# Designing an antibody Fv against a Bursaphelenchus cystatin domain-containing protein

Target, a cystatin domain-containing protein from Bursaphelenchus: MVGGAMCGGYTEQDPNSAEFKPWVEKAVHNYNKQANHANLHRLVKVHSLHTQVVAGTNYKIKFDVGETNKKNNGNEQINGDEDVSNVKTVTAVIFHQPWTNTEEYKFE

Starting Fv, numbered sequentially along each chain: VH: EVKLEESGGGLVQPGGSMKLSCVASRFTEDIVLMNWVRQSPEKGLEWVAQILSEMFNSATHYAESVKGRFTISRDDSKSSVYLQMNNLRAEDTGIYYCTGNAFDNWGQGTLVTVSA VL: DIVMTQAAPSVPVTPGESVSISCRSSKSHNDPGYPIELYWFLQRPGQSPQLLIYRVSNRASGVPDRFSGSGSGTAFTLRISRVEAEDVGVYYCMQMLERQTTFGAGTKLELK

This is the structural model for those sequences.
């Protein structure tokens, strides 16, 4: 729903581009950081990335993650080729305002 | 189309307090932040404060000139944003506007006059 | 503190002319990977400011294509081709940089 469309709407972007791929990576990283799952999840697929011009940029990223055998304890890292289970779809909403050093993540 | 309307301005003495309101015709999930901007003949347009949506814990930021004196807040059940202004000074005189997201939607403004 | 300078306080214009309005920042935004948050507003007499251009060159919704923005570094320009009577008012630039949101003092476009 686009009530008050004068604020700039969401624009679809290429999530694989050099400009936006880092945001997908940040979304997955922060998903693991905020989640209380025992094992790290890795990116399986990106469905979409949208941006909205605010005072700053708001990102909405829909992607699939899968659970790996690696522990979510700060000592292990995702390589990107791990076997996965329990694949699920997550939407990240990210508010970024560089000049105030603000970067906030929410997951739906 | 979201319409914004400010209210609560008026005449106040230095050192006094005043609370401004901004009512949106509706809040939508696409409204990520709201701002207060003021305008005076002496200083022109000045950004005052911003507040993020409840999704982002209603986080706030202020211009240095108002830190410690002004508090921005919101009540999403009433589609409203507020500006509590304390210890007012003559230089706070101006028309106060609320604006959304990318400064692409402005109310009509409410006049605040701080005069001894 | 960052200062936004609009050197011309007013510009007289005849309808049909094209004009340019300049804005300079005291500090360059040169951070690769982030957009330049430079905006232009029009305030018509008795009205609130209206967004014209966001992020240097993008027209806001409903803004005619005779308005265009350009610039980089510290220097930015709003160009209005074939000025119309309703374009009269004060034009402001604004920049968000280094924890500051700063407006220029405005340039008044007047019919002559």
């Amino acid at each position: 729903m686009v009530g008050g469309a004068m604020c700039g709407g969401y624009t679809e972007q290429d999530p694989n581009s050099a400009e936006f791929k880092p945001w997908v990576e940040k979304a997955v990283h922060n998903y693991n950081k905020q989640a209380n799952h025992a094992n790290l999840h890795r990116l399986v697929k990106v469905h979409s990335l949208h941006t909205q011009v605010v005072a700053g940029t708001n990102y909405k990223i829909k992607f699939d993650v899968g659970e790996t055998n690696k522990k979510n304890n700060g000592n292990e890292q995702i390589n990107g080729d791990e076997d996965v289970s329990n694949v699920k779809t997550v939407t990240a909403v990210i508010f970024h305002q560089p000049w105030t050093n603000t970067e906030e993540y929410k997951f739906e | 189309e979201v319409k914004l309307e400010e209210s609560g301005g008026g005449l106040v003495q230095p050192g006094g307090s005043m609370k401004l309101s901004c009512v949106a015709s509706r809040f939508t999930e696409d409204i990520v932040l709201m701002n207060w901007v003021r305008q005076s003949p002496e200083k022109g347009l000045e950004w005052v404060a911003q507040i993020l949506s409840e999704m982002f814990n209603s986080a706030t930021h202020y211009a240095e000139s108002v830190k410690g004196r002004f508090t921005i807040s919101r009540d999403d059940s009433k589609s409203s944003v507020y500006l509590q202004m304390n210890n007012l000074r003559a230089e706070d005189t101006g028309i106060y506007y609320c604006t959304g997201n990318a400064f692409d939607n402005w109310g009509q403004g409410t006049l605040v006059t701080v005069s001894a | 503190d960052i200062v936004m300078t609009q050197a011309a306080p007013s510009v007289p214009v005849t309808p049909g002319e094209s004009v340019s309005i300049s804005c300079r920042s005291s500090k360059s935004h040169n951070d690769p990977g982030y957009p330049i948050e430079l905006y232009w507003f029009l305030q018509r007499p008795g009205q609130s400011p209206q967004l014209l251009i966001y992020r240097v060159s993008n027209r806001a919704s409903g803004v005619p294509d005779r308005f265009s923005g350009s610039g980089s570094g510290t220097a930015f320009t709003l160009r209005i081709s074939r000025v119309e009577a309703e374009d009269v008012g004060v034009y402001y630039c604004m920049q968000m940089l280094e924890r500051q949101t700063t407006f220029g003092a405005g340039t008044k476009l007047e019919l002559k």

All structures and effects described here come from a predictive model and may not match real binding.

## 1. VH D30G

The D30G swap in CDR-H1 is predicted to be neutral. D30 hydrogen-bonds to target Q52 through its backbone, and glycine keeps that bond, which may explain why the side chain can go. Elsewhere, VH N101 loses its backbone bond with target A55, while VL L51 meets target C7. The starting design remains the template, the design on which the next variant is built.

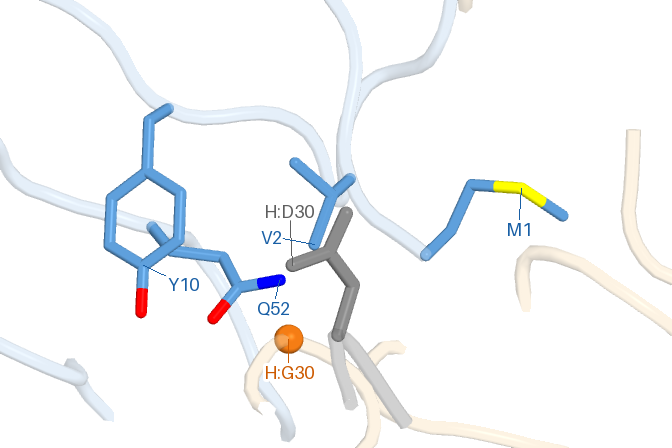
VH D30G near target M1, V2, Y10 and Q52, with the old side chain in gray, the new in orange and target residues in blue. Here and below, any dashes link polar atoms that lie close in one sampled model; the text counts only contacts that most of the models share.

## 2. VL T101I

Swapping T101 for isoleucine in CDR-L3 is predicted to improve binding. Threonine only grazes target W99, whereas isoleucine rests against it. Framework residue VH W47 also meets this tryptophan, while VL E37 leaves it. A larger, nonpolar side chain probably suits the broad indole ring better than a hydroxyl-bearing one. This variant becomes the template.

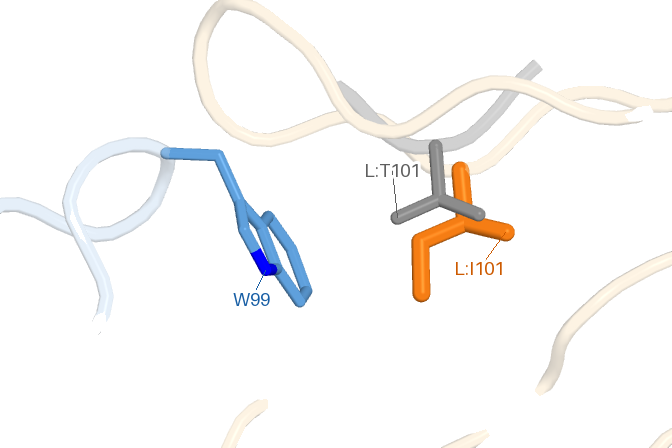
VL T101I beside target W99.

## 3. VH L33R

With L33R in CDR-H1, predicted affinity is much lower. Leucine lies against target V54, A55 and F95, and with arginine the complex can no longer be modelled reliably. A long, charged side chain is probably hard to accommodate on this hydrophobic patch. The template keeps L33.

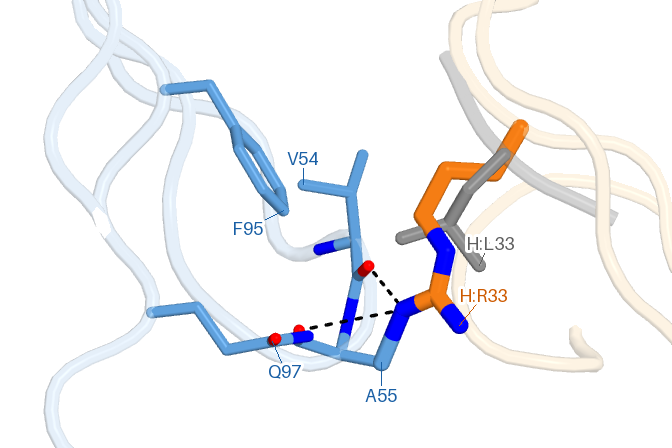
VH L33R with target V54, A55, F95 and Q97.

## 4. VH N101G

N101G in CDR-H3 is predicted to strengthen binding. In the template, asparagine touches target G8 and V54 and hydrogen-bonds to the G8 backbone. Glycine gives these up but retains the backbone-to-backbone bond with target A55. VH D104 takes over the bond to G8 and VH N105 reaches target C7, although VH V32 and L33 lose touch with target V54 and A55, respectively.

Glycine can adopt backbone angles that are difficult for other residues, so it may let the loop settle more comfortably. The swap joins VL T101I in the template.

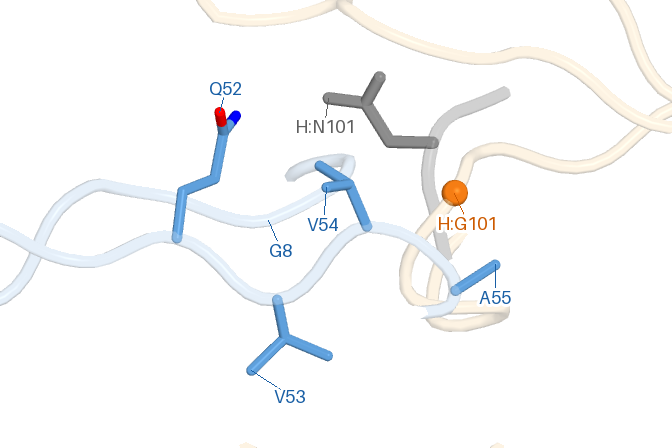
VH N101G with target G8, Q52, V53, V54 and A55.

## 5. VH D30A

Alanine in place of D30 is expected to hurt. In the current template, aspartate leans on target Y10 and makes its backbone bond to target Q52. Alanine does neither, merely brushing target G8 and Q52, and the contacts around target C7 rearrange. Since glycine kept the bond and was tolerated in an earlier template, backbone placement may matter more here than charge. D30 stays.

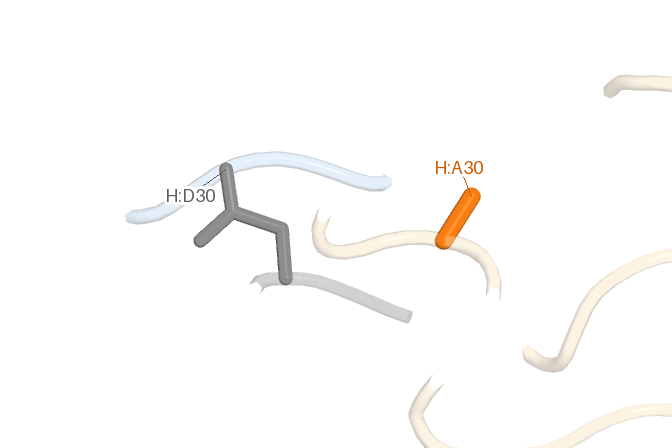
VH D30A, with the old binder laid onto the new pose and no target residue close enough to draw.

## 6. VL Y39H

Y39H in CDR-L1 is predicted to be strongly deleterious, and the variant has no dependable binding pose. Tyrosine makes only glancing contact with target V53, too little to explain the result. It may instead support the neighboring loops or the pairing of VH with VL. The swap is dropped.

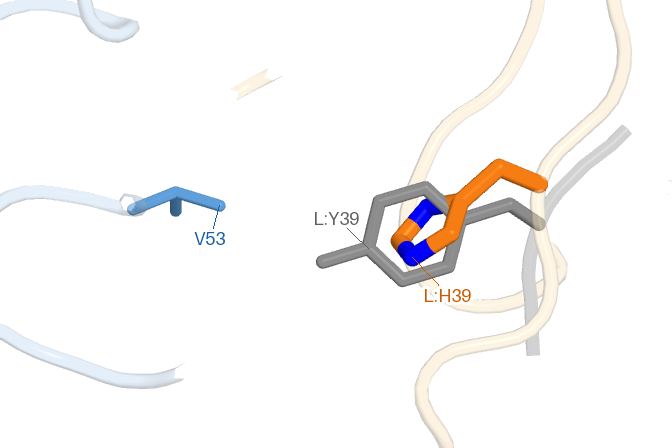
VL Y39H near target V53.

## 7. VH L33S

Predicted affinity falls sharply with L33S. Leucine covers target V54 and F95, while the small, polar serine hardly reaches V54 and loses F95. VH D104 also loses its bond to target G8. Together with the arginine result, this suggests that the patch needs a nonpolar side chain with enough bulk to fill it. The template is unchanged.

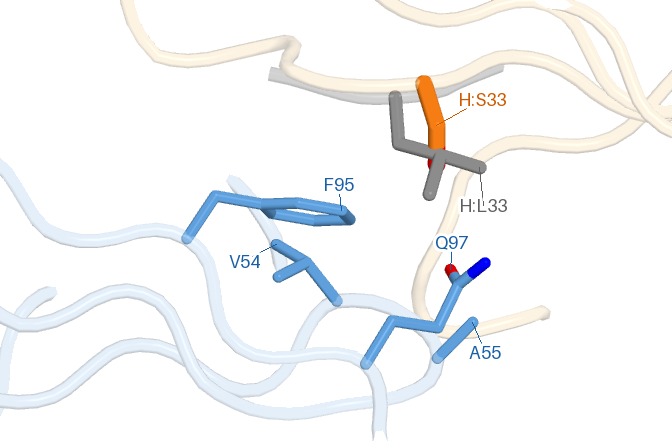
VH L33S with target V54, A55, F95 and Q97.

## 8. VH G101M

The G101M swap is predicted to weaken binding. Methionine preserves the backbone bond with target A55 and adds contact with target G8, Q52 and V54, while VH N105 slips off target C7. Added contact need not mean a better fit: the side chain may cost the loop its preferred shape. Glycine is retained.

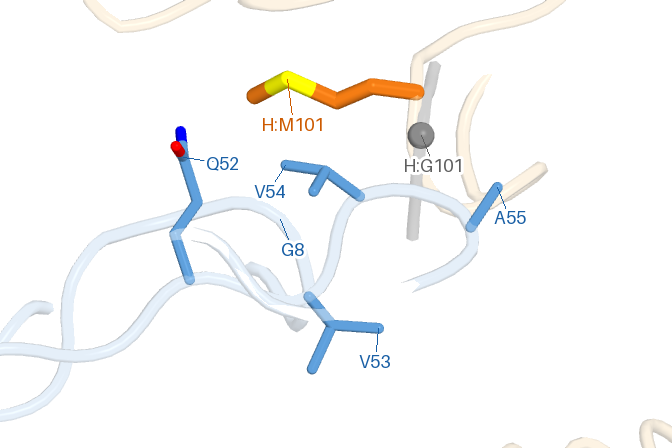
VH G101M with target G8, Q52, V53, V54 and A55.

## 9. VH E29D, V32N and N105Y

Together, E29D and V32N in CDR-H1 and N105Y in CDR-H3 are predicted to impair binding. Neither acid at position 29 engages the target steadily. Asparagine at 32 loses valine's hydrophobic contact with target F95, and tyrosine at 105 rests on target M6 where asparagine met C7.

Other losses include the bonds from VH G101 to target A55 and from VL E37 to target G56, and the VH W47 contact with target W99. The cost cannot be assigned to one swap, and none is kept.

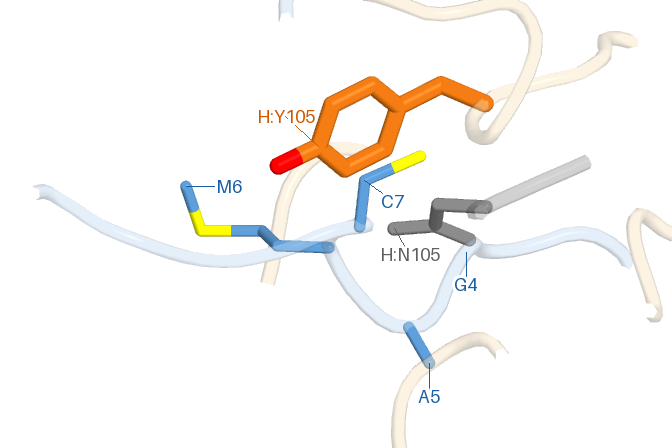
VH N105Y with target G4, A5, M6 and C7.

## 10. VH F56V, VH F103Y and VL Y34L

This trio is expected to hurt badly, leaving no trustworthy model of the complex. In the template, VH F56 in CDR-H2 spreads across target V93, F95, E104 and K106. VH F103 in CDR-H3 skims target A55, and VL Y34 in CDR-L1 lies against target H96 and P98. Valine probably cannot cover the same strand surface as phenylalanine, but the variant does not isolate that swap. The template stands.

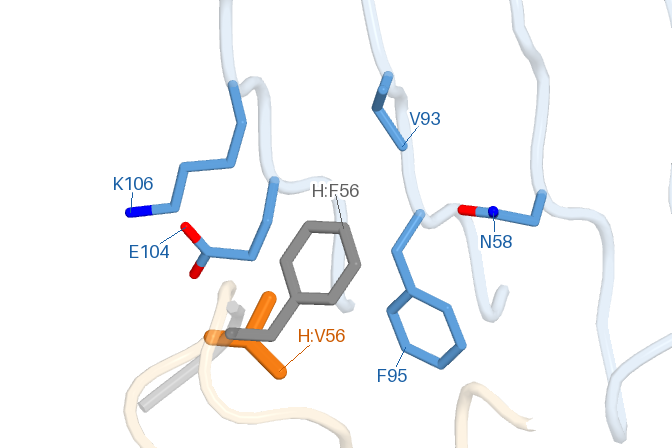
VH F56V with target N58, V93, F95, E104 and K106, with the variant laid onto the earlier design's pose.

## 11. VH L52F, VH G100H and VL R99Q

Predicted affinity is far lower with these three swaps, and the binding pose becomes uncertain. In the template, VH L52 in CDR-H2 sits against target F95, and VH G100 in CDR-H3 just reaches target C7. VL R99 in CDR-L3 hydrogen-bonds to the backbones of target W99 and T100. The new rings could crowd the interface or its supporting loops, though the individual effects are unknown. All three are discarded.

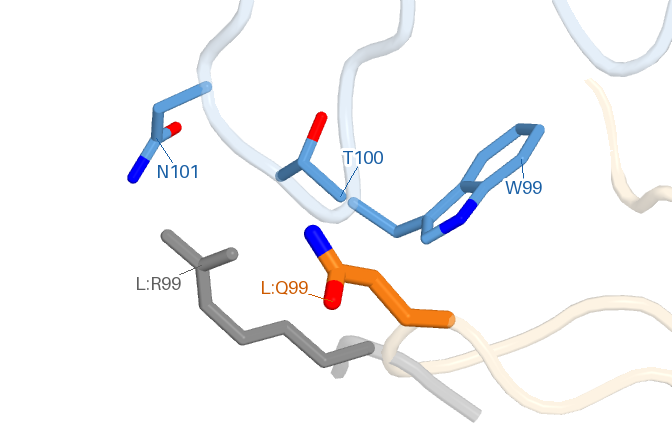
VL R99Q with target W99, T100 and N101.

## 12. VH D30H, L33P and F56M

Combining D30H, L33P and F56M is predicted to weaken binding greatly. Histidine loses aspartate's contacts with target Y10 and Q52. Methionine holds target F95 and E104 but gives up V93 and K106. Proline still touches target V54 and F95, although its rigid ring could distort CDR-H1. The VH W47 contact with target W99 and the VL E37 bond to target G56 also disappear. Any of the swaps could contribute, and none enters the template.

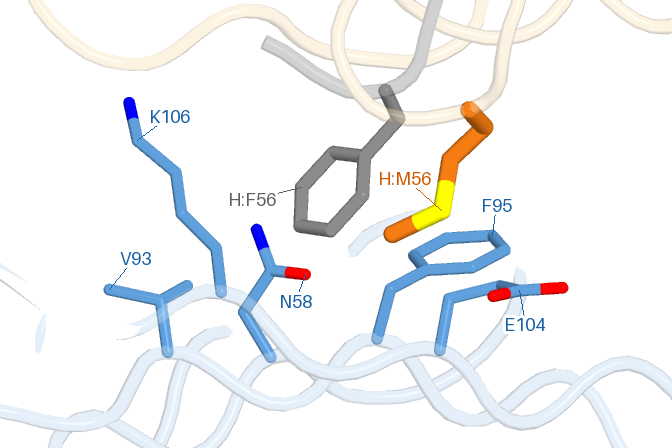
VH F56M with target N58, V93, F95, E104 and K106.

## 13. VH G100L

G100L leaves predicted affinity about the same. Glycine is only marginally in touch with target C7, and leucine finds no lasting partner on the target. VL Y54 replaces VH N105 against C7, and VH V32 reaches target N58. This position appears to tolerate some bulk without profiting from it, so the template keeps G100.

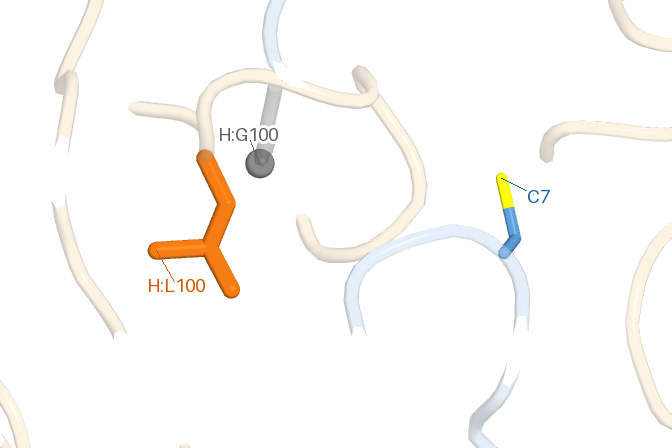
VH G100L near target C7.

## 14. VL G33Y, Y34D and R99N

G33Y and Y34D in CDR-L1, with R99N in CDR-L3, are predicted to be beneficial. Position 33 makes no steady target contact before or after. Aspartate at 34 stays against target P98 but loses H96. Asparagine at 99 keeps the backbone-to-backbone bond with target W99 and gives up the bond to target T100.

These contacts do not explain the gain, and no single swap can be credited. The result does suggest that VL Y34 and R99, each replaced in an earlier combination, are not indispensable. All three swaps enter the template.

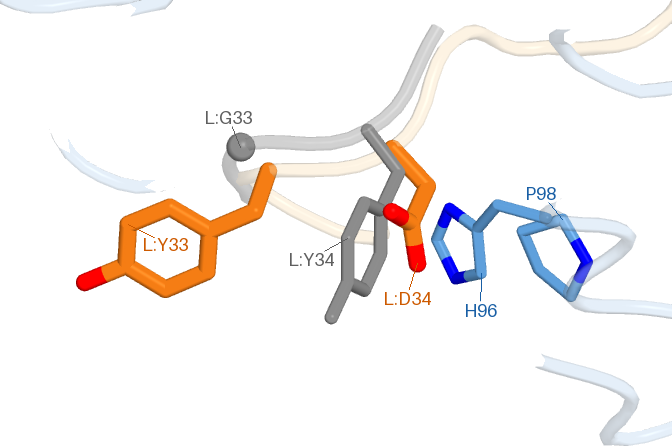
VL Y34D and G33Y with target H96 and P98.

## 15. VH G101A

G101A is predicted to impair binding severely. Alanine keeps the backbone bond with target A55 and adds contact with target V54, so the contacts offer no explanation. Asparagine, methionine and alanine all compare poorly with glycine here. Because even a methyl group is costly, a need for glycine's backbone freedom is a more plausible reading than side-chain size alone. G101 stays.

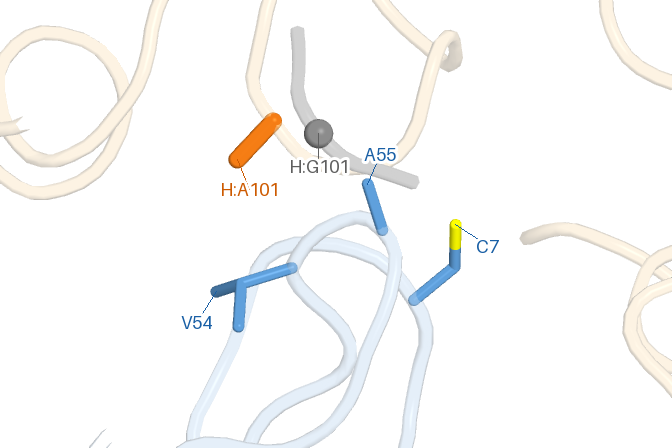
VH G101A with target C7, V54 and A55.

## 16. VL L97Q

L97Q in CDR-L3 is predicted to make no appreciable difference. Leucine and glutamine both sit at the fringe of target W99, where polarity probably matters little. The template keeps L97.

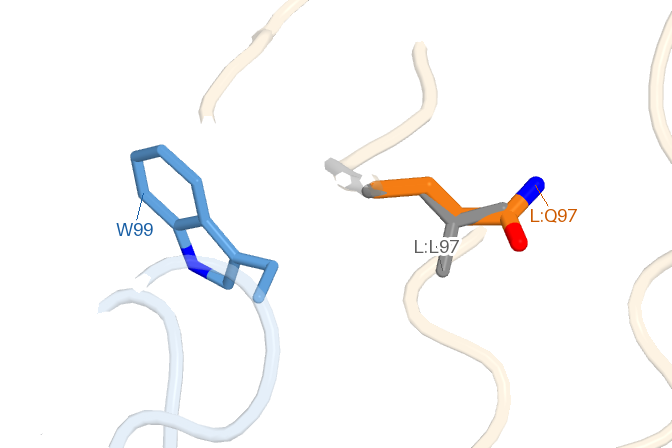
VL L97Q near target W99.

## The resulting design and what the target wants

The best design is variant 14, which carries VH N101G and VL G33Y, Y34D, R99N and T101I. Its predicted binding is much better than that of the starting Fv, and its interface is modelled with confidence.

Final sequence: VH: EVKLEESGGGLVQPGGSMKLSCVASRFTEDIVLMNWVRQSPEKGLEWVAQILSEMFNSATHYAESVKGRFTISRDDSKSSVYLQMNNLRAEDTGIYYCTGGAFDNWGQGTLVTVSA VL: DIVMTQAAPSVPVTPGESVSISCRSSKSHNDPYDPIELYWFLQRPGQSPQLLIYRVSNRASGVPDRFSGSGSGTAFTLRISRVEAEDVGVYYCMQMLENQITFGAGTKLELK

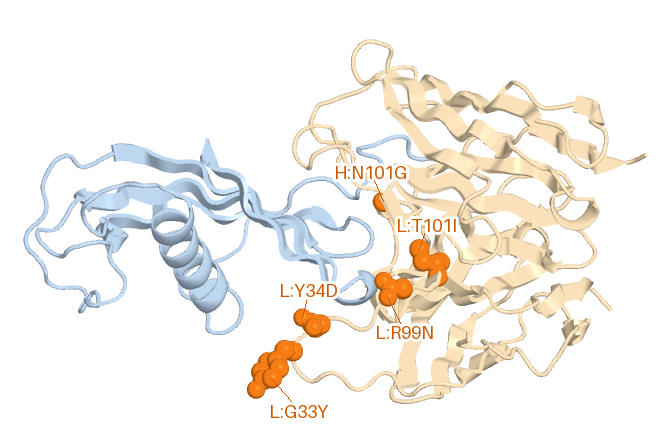
The whole final complex, with the target in pale blue, the binder in pale orange and side chains that differ from the start as orange spheres.

The predictions favor nonpolar cover for the target's exposed aromatic residues. Target F95 is met by VH V32, L33, L52 and F56, with the clearest evidence for leucine at 33. The case for the other three rests on their contacts and on combined swaps. Target W99 favors isoleucine over threonine at VL 101, alongside VL M96 and VH W47.

The modelled interface also features hydrogen bonds to the target's backbone. VH G101 pairs with target A55, VH D104 with target G8, VL E37 and R55 with target G56, and VL N99 with target W99. Glycine is the favored residue at VH 101, while VH 30 appears to need a residue that keeps its own backbone bonded to target Q52.

The predictions argue against arginine or serine at VH 33, adding a side chain at VH 101, alanine at VH 30, and histidine in place of VL Y39, despite that tyrosine's slight contact with the target. VH 100 and VL 97 appear more tolerant, though neither leucine at the former nor glutamine at the latter brings a predicted gain.